# Shaping a minibinder for a Lachnospiraceae regulator

The starting design is a 63-residue minibinder with three helices. It sits mainly by its third helix against loops of the target, a putative transcriptional regulator from Lachnospiraceae.

Target sequence: MAAIQYAFAPEMTGDEIKTVRKMVNMTQQEFADFCNVSRKTVEHWESGKVNVTGPIVVLLRLVTEDTGIPKQYEVPPQTTPLRILYMYKKDLCTVIDVDDREETVKIKNYTDNNQFRAFGVITEPTYKDYQDFLEERCFPRTRDKMKIQLEALDLPFYDPMLIVEKTQGRMAEDFFWLDIKRKDRQDTNL

Starting design: MSVRELARKILEQLVEKYGIDSEELEEAFENAKSEEHLKMVVSYGFRIARRAEREARRAKEAQ

Co-folded model of the target and the binder:
Amino acid sequence: MAAIQYAFAPEMTGDEIKTVRKMVNMTQQEFADFCNVSRKTVEHWESGKVNVTGPIVVLLRLVTEDTGIPKQYEVPPQTTPLRILYMYKKDLCTVIDVDDREETVKIKNYTDNNQFRAFGVITEPTYKDYQDFLEERCFPRTRDKMKIQLEALDLPFYDPMLIVEKTQGRMAEDFFWLDIKRKDRQDTNL
Amino acid sequence: MSVRELARKILEQLVEKYGIDSEELEEAFENAKSEEHLKMVVSYGFRIARRAEREARRAKEAQ
Repeated sequence: MAAIQYAFAPEMTGDEIKTVRKMVNMTQQEFADFCNVSRKTVEHWESGKVNVTGPIVVLLRLVTEDTGIPKQYEVPPQTTPLRILYMYKKDLCTVIDVDDREETVKIKNYTDNNQFRAFGVITEPTYKDYQDFLEERCFPRTRDKMKIQLEALDLPFYDPMLIVEKTQGRMAEDFFWLDIKRKDRQDTNL
Repeated sequence: MSVRELARKILEQLVEKYGIDSEELEEAFENAKSEEHLKMVVSYGFRIARRAEREARRAKEAQ
């Protein structure tokens, strides 16, 4: 028999897996998404025909110890007309949900490192904080840079949202960028 | 009427109806080179108008 190197059982039964799924209040499809497997795989696990082994057992035992883990990493459905994903390389750092008509902002952070959060230590940013954040991801409003950059972007005036839609908020000095998700587009007809 | 002329009329109506500062809008309109630019300027005009209306409502509620 192999020596015990870590204090956890190396297998889970189908009933144990179903219990974890119920503890986190998920459907089989939601659980499959969280575990990064197919729904058919979850159905097979819960059938109990064979015990489950491998890395998934470690994940599910950690989830049992902290059932809040799935919600910590959950990206909720977009309910506002505008969502901005504040990215560092491939990592999602902050979700920013915006309603420009109501001037409301709501965020969710996915890191405890304040240097990687879109608003740092601010967890309930104002709409003004959001406007300032967008402008920080744009070239500055200096006279010479404004003209040159607007012409390069084919823009008739300085508007942080129009700018970041073209640049994704990318700056030469860092690896942050914005993934902009519009639920509805409202163009003015001419 | 051209798209540019239509955009100008819309912006003039917004400035008049909502009493917004037209100087920035006029500069943006003069810099517009395409229909896409004109749509952006008109959208900006509506955004300014909504902000002006909101501020007027808040001022009235403060009385």

At the centre, binder His37 hydrogen-bonds to target Asp154, while binder Met40, Val41 and Tyr44 cover the patch around target Pro156 and Phe157. On one side, the first and third helices meet target Leu190. On the other, binder arginines face target Arg101 and Glu103. Every structure and outcome here is computed, not measured.

## The central patch and its flanks

What does arginine in place of Ala32 do? This binder loop residue only grazes target Pro156. The variant is predicted to bind far worse, and no reliable pose emerges. Perhaps a long, charged side chain cannot fit beside the patch.

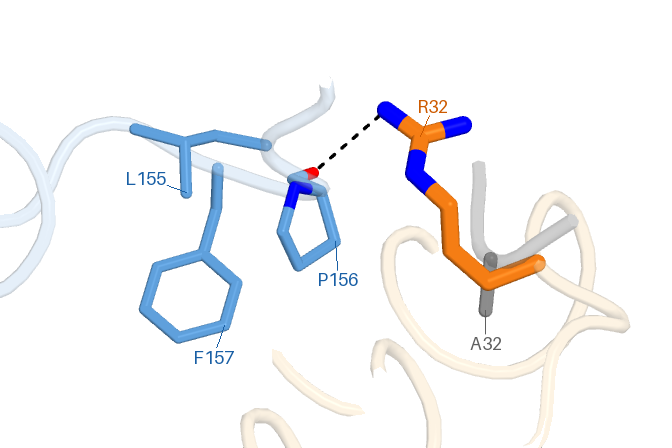
Arginine (orange) in place of Ala32 (gray), with target Leu155, Pro156 and Phe157 (blue). Dashes in these pictures mark polar contacts in a single prediction; some don't hold up in repeat predictions, and the text doesn't count them.

How does leucine fare in place of Tyr44? The tyrosine, on the third helix, rests against target Phe157. This design is predicted to bind better and becomes the running best. Leucine keeps the contact, suggesting that a smaller, wholly nonpolar side chain suits that ring.

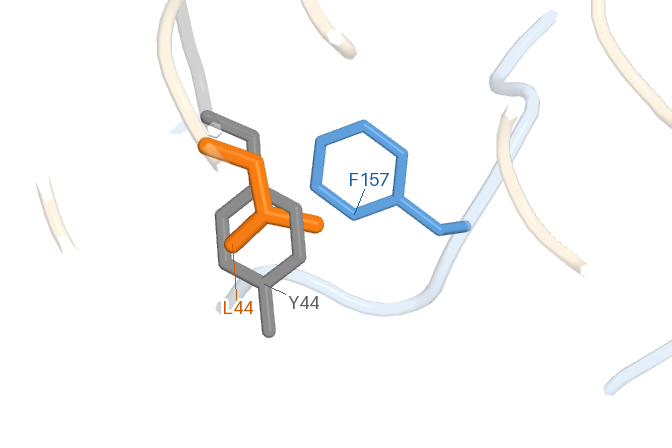
Leucine in place of Tyr44, with target Phe157.

What about lysine in place of Phe46? In the running best, this third-helix residue has no lasting target contact. The variant is predicted to bind better, so the mutation is kept. The lysine just brushes target Leu190, but binder Lys39 now lies against target Thr188 and hydrogen-bonds to its backbone, so the benefit may be indirect.

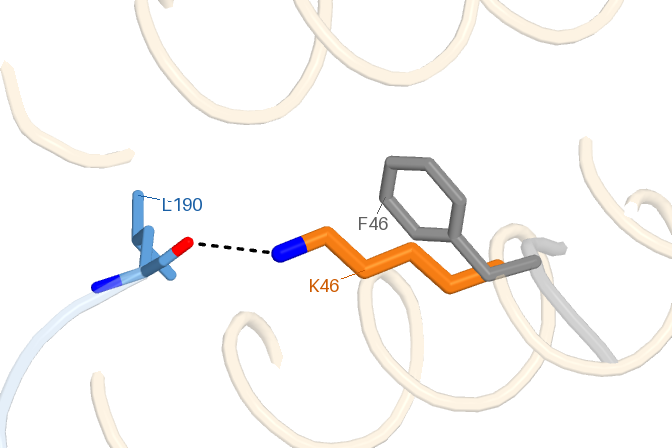
Lysine in place of Phe46, with target Leu190.

What happens with leucine in place of Arg54? Late in the third helix, the arginine touches target Glu102 and forms a salt bridge with target Glu103. Predicted binding is about the same, and the running best stands. Leucine still touches Glu103, so the bridge appears dispensable.

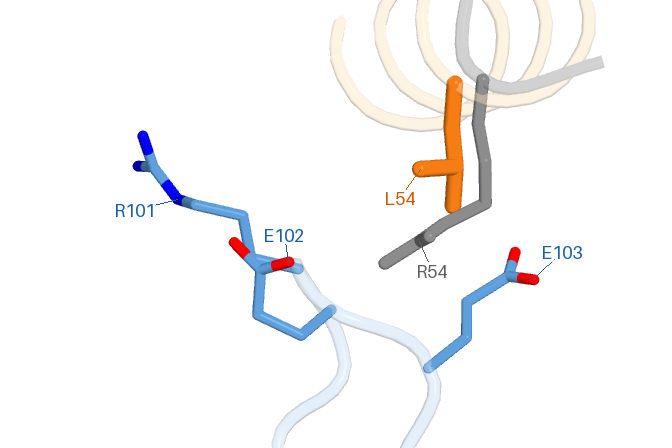
Leucine in place of Arg54, with target Arg101, Glu102 and Glu103.

What comes of glutamate in place of Leu44, which lies against target Phe157? The design is predicted to bind far worse. Glutamate reaches the ring but sits near negatively charged target Asp159, and binder Asn31 loses contact with target Pro156. Repulsion may contribute, as may the cost of holding a charge against a nonpolar surface.

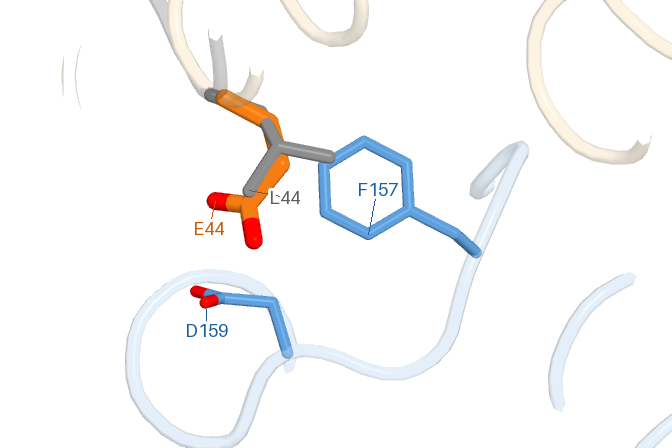
Glutamate in place of Leu44, with target Phe157 and Asp159.

And arginine in place of Leu44, against the same ring? This is also predicted to bind far worse, so leucine stays. Arginine touches target Phe157 and even forms a salt bridge with target Asp159, yet binder Asn31 again leaves target Pro156. With both charges faring badly, the position seems to need a nonpolar side chain.

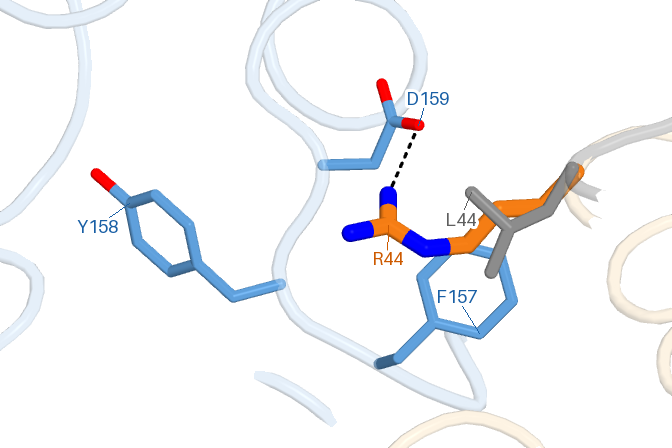
Arginine in place of Leu44, with target Phe157, Tyr158 and Asp159.

What does glutamate in place of His37 change? Early in the third helix, the histidine hydrogen-bonds to the side chain and backbone of target Asp154 and leans on target Pro156. The variant is predicted to bind far worse and cannot be placed with confidence. An acid probably disrupts those bonds and repels the aspartate.

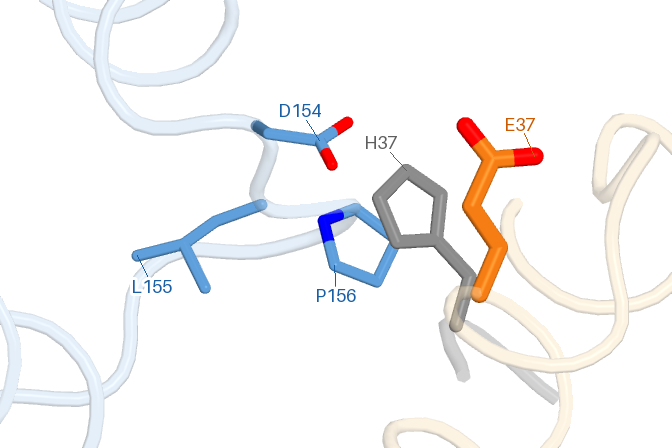
Glutamate in place of His37, overlaid on the earlier pose, with target Asp154, Leu155 and Pro156.

## The target's glutamate pair, Asp154 loop and tail

What if one step puts leucine in place of Lys9, isoleucine in place of Leu14, histidine in place of Arg51 and leucine in place of Arg54? The first two positions, on the first helix, make no steady target contact, while both arginines pair with target Glu103. The combination is predicted to bind better, and all four mutations carry forward.

Binder positions 9 and 14 remain out of contact. Binder His51 hydrogen-bonds to target Glu103, and binder Leu54 lies across target Glu102 and Glu103. Binder Arg50 and Arg57 gain salt bridges to Glu102, and Arg50 also hydrogen-bonds to the backbone of target Arg101. This network may explain the gain, though no single mutation can be credited.

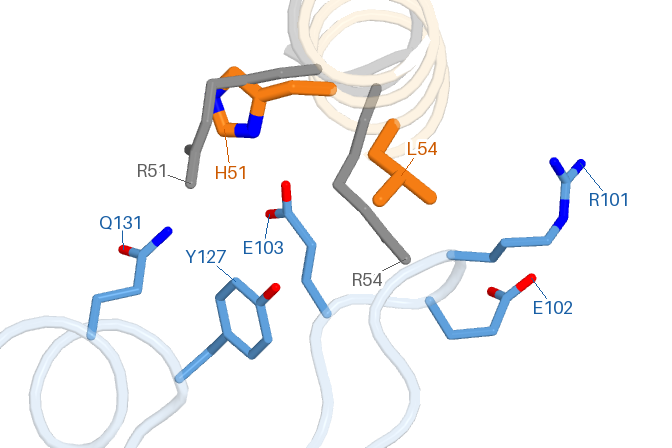
Leucine in place of Arg54 and histidine in place of Arg51, with target Arg101, Glu102 and Glu103.

How about phenylalanine in place of both Val3 and Asn31, tyrosine in place of His37 and methionine in place of Val42? The valines touch target Leu190, the second-helix asparagine meets target Pro156, and the histidine holds target Asp154. The result is predicted to bind far worse, with no dependable pose. The larger side chains may crowd the interface, but their effects cannot be separated.

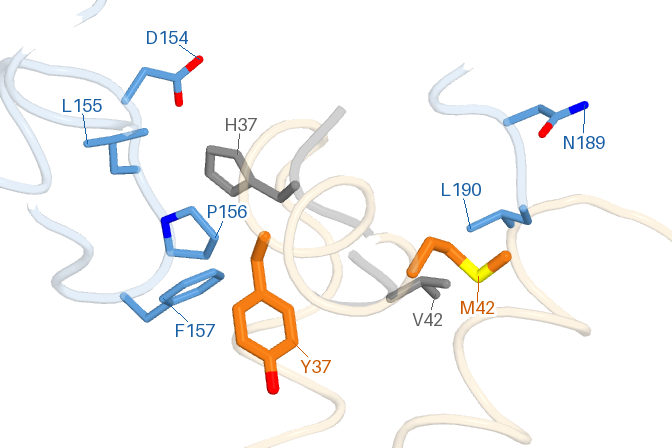
Tyrosine in place of His37 and methionine in place of Val42, overlaid on the earlier pose, with target Asp154, Pro156 and Leu190.

What follows from tyrosine in place of Leu38? This third-helix leucine only skims target Leu190. The variant is predicted to bind about as well and is not kept. Tyrosine makes the same faint contact, so its bulk seems to add little.

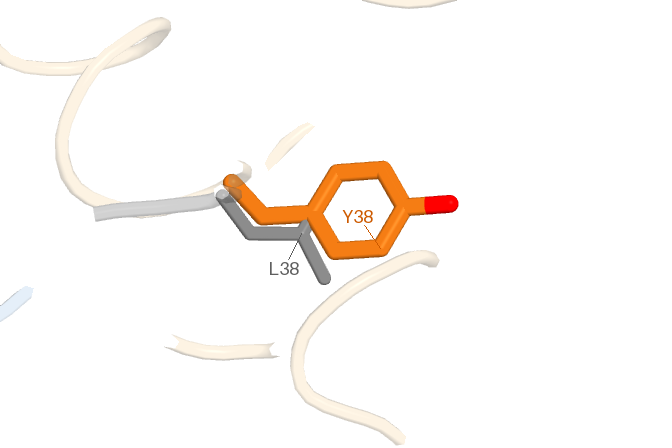
Tyrosine in place of Leu38, with no target residue near enough to draw.

What is the effect of alanine in place of Lys33, lysine in place of His37, histidine in place of Lys39 and isoleucine in place of Arg57? On the target, the old residues respectively graze Glu151, hydrogen-bond to Asp154, touch Thr188 and Leu190, and pair with Glu102. This design is predicted to bind far worse.

The alanine and isoleucine make no steady contact. Binder Lys37 forms a salt bridge with target Asp154, and binder His39 hydrogen-bonds to the backbone of target Thr188. These gains may not repay the lost histidine bonds and arginine bridge, though the step isolates no cause.

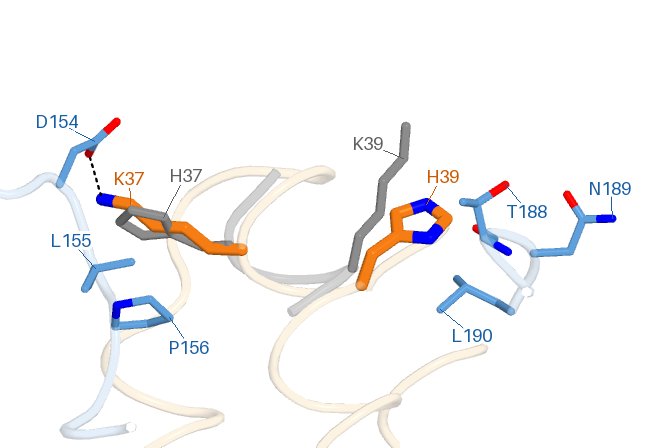
Lysine in place of His37 and histidine in place of Lys39, with target Asp154, Pro156, Thr188 and Leu190.

How does aspartate do in place of Leu38, which brushes target Leu190? The variant is predicted to bind worse. Aspartate has no steady partner, and binder Val3, Leu6 and Ile10 all lose Leu190. Since tyrosine is tolerated here, the charge probably unsettles a nonpolar seat for the target's tail.

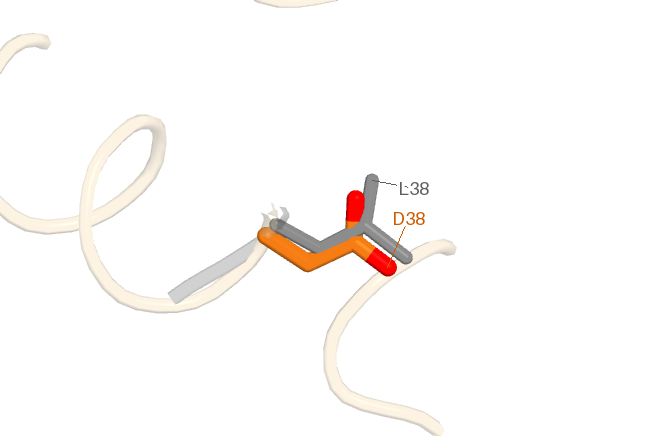
Aspartate in place of Leu38, with no target residue within drawing range.

## The charged rim and the nonpolar contacts

What about asparagine in place of Arg47? Midway along the third helix, the arginine forms a salt bridge with target Asp159. Predicted binding hardly changes, and arginine stays. Asparagine makes no steady contact, and binder Arg50 loses its bonds to target Arg101 and Glu102. The contacts do not explain why this costs so little.

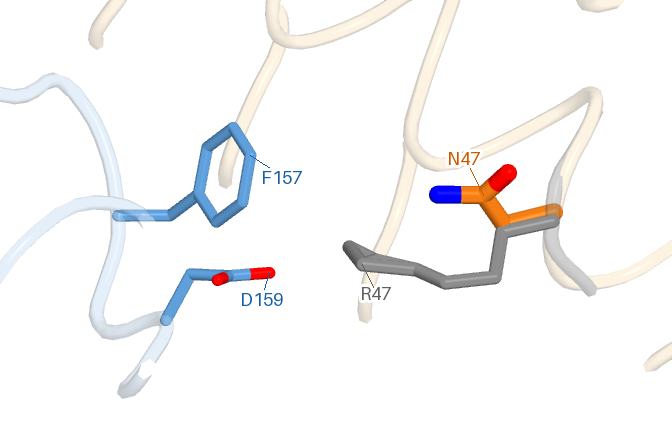
Asparagine in place of Arg47, with target Phe157 and Asp159.

And tyrosine in place of Arg58, which pairs with target Glu103 near that helix's end? The design is predicted to bind similarly, leaving the running best unchanged. Tyrosine merely grazes target Glu102. The lost bridge may be worth little because water competes for exposed charges.

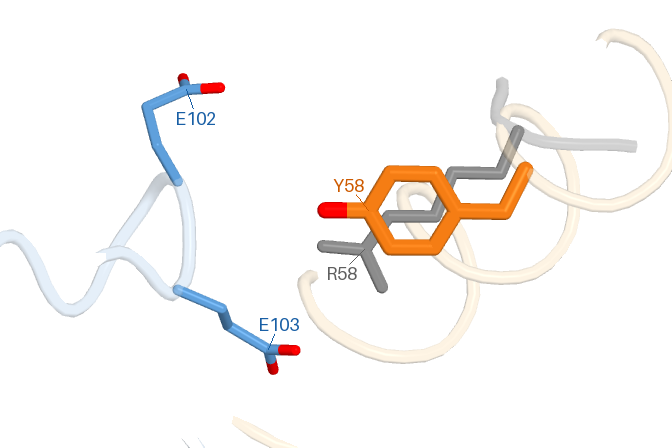
Tyrosine in place of Arg58, with target Glu102 and Glu103.

What results from valine in place of Ala28, asparagine in place of Lys39, phenylalanine in place of Leu54 and lysine in place of Arg58? Their target partners are, in order, Phe157, the tail's Thr188 and Leu190, both Glu102 and Glu103, and Glu103 alone. The variant is predicted to bind far worse. The valine and phenylalanine keep their partners, the other two lose theirs, and the binder's first helix lets go of Leu190. A loosened tail is a plausible cause, but no mutation is singled out.

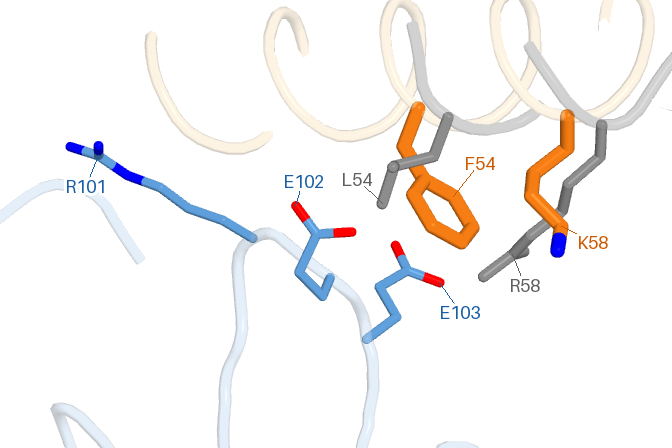
Phenylalanine in place of Leu54 and lysine in place of Arg58, with target Arg101, Glu102 and Glu103.

What does valine in place of Ile10 do? This first-helix isoleucine touches target Leu190. The design is predicted to bind much as before, and isoleucine is retained. The shorter valine loses the contact, so its neighbours presumably suffice to hold the tail.

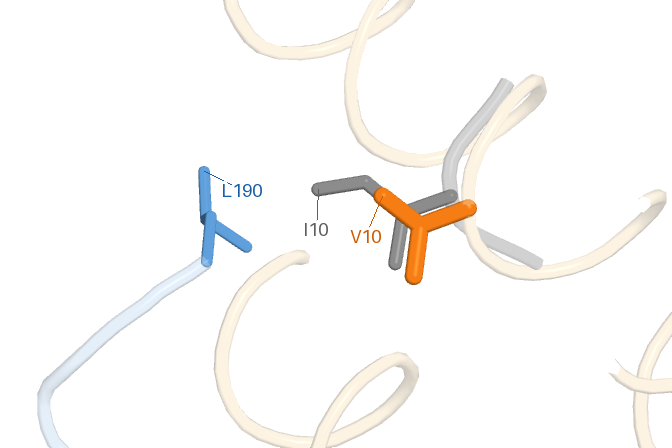
Valine in place of Ile10, with target Leu190.

What happens with arginine in place of Ala32, glutamate in place of Met40, methionine in place of Leu54 and lysine in place of Arg58? Binder Ala32 skims target Pro156, binder Met40 nestles among target Leu155, Pro156, Phe157 and Leu162, and the other two meet the target's glutamate pair. This variant is predicted to bind far worse and has no trustworthy pose. Burying an acid is probably costly, but the mutation at position 32 is damaging alone in the starting design and could account for the drop.

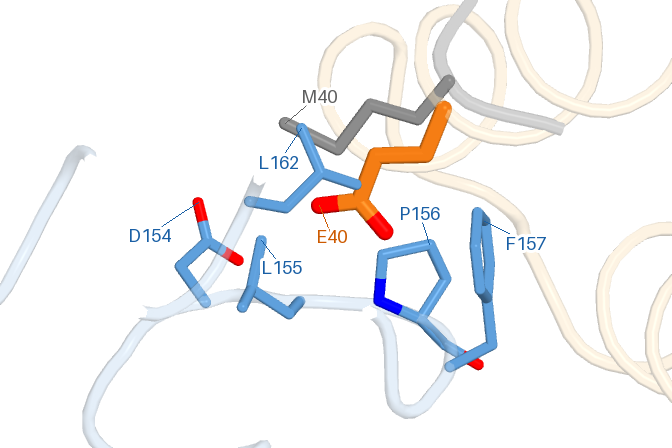
Glutamate in place of Met40, overlaid on the earlier pose, with target Leu155, Pro156, Phe157 and Leu162.

## The whole interface

The overall best design carries the new residues Leu9, Ile14, Leu44, Lys46, His51 and Leu54. It is predicted to bind far better than the start, with a confidently modelled interface.

Final design: MSVRELARLILEQIVEKYGIDSEELEEAFENAKSEEHLKMVVSLGKRIARHAELEARRAKEAQ

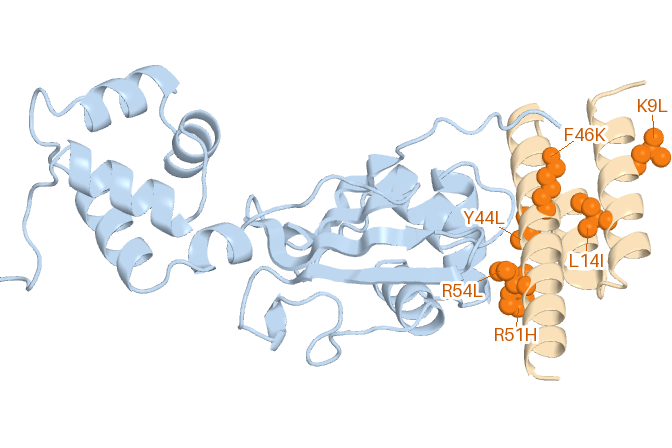
The final complex, with the target pale blue, the binder pale orange and side chains that differ from the start as orange spheres.

The predictions favor a nonpolar centre, with binder Met40, Val41 and Leu44 covering the patch around target Phe157. Position 44 does better with leucine than with tyrosine, and far worse with either charge. Beside it, they favor histidine at binder position 37 for hydrogen bonds to target Asp154, although only glutamate is tested there alone.

They also favor a nonpolar seat for target Leu190, formed by binder Val3, Leu6, Ile10 and Val42 with the long side chain of Lys39, and lysine over phenylalanine at nearby position 46. Binder His51, Leu54 and the surrounding arginines suit the target's glutamate pair, but the salt bridges from positions 47, 54 and 58 each appear expendable. The mutations to avoid are charge at binder position 44, arginine at 32, and acids at 37, 38 and probably 40.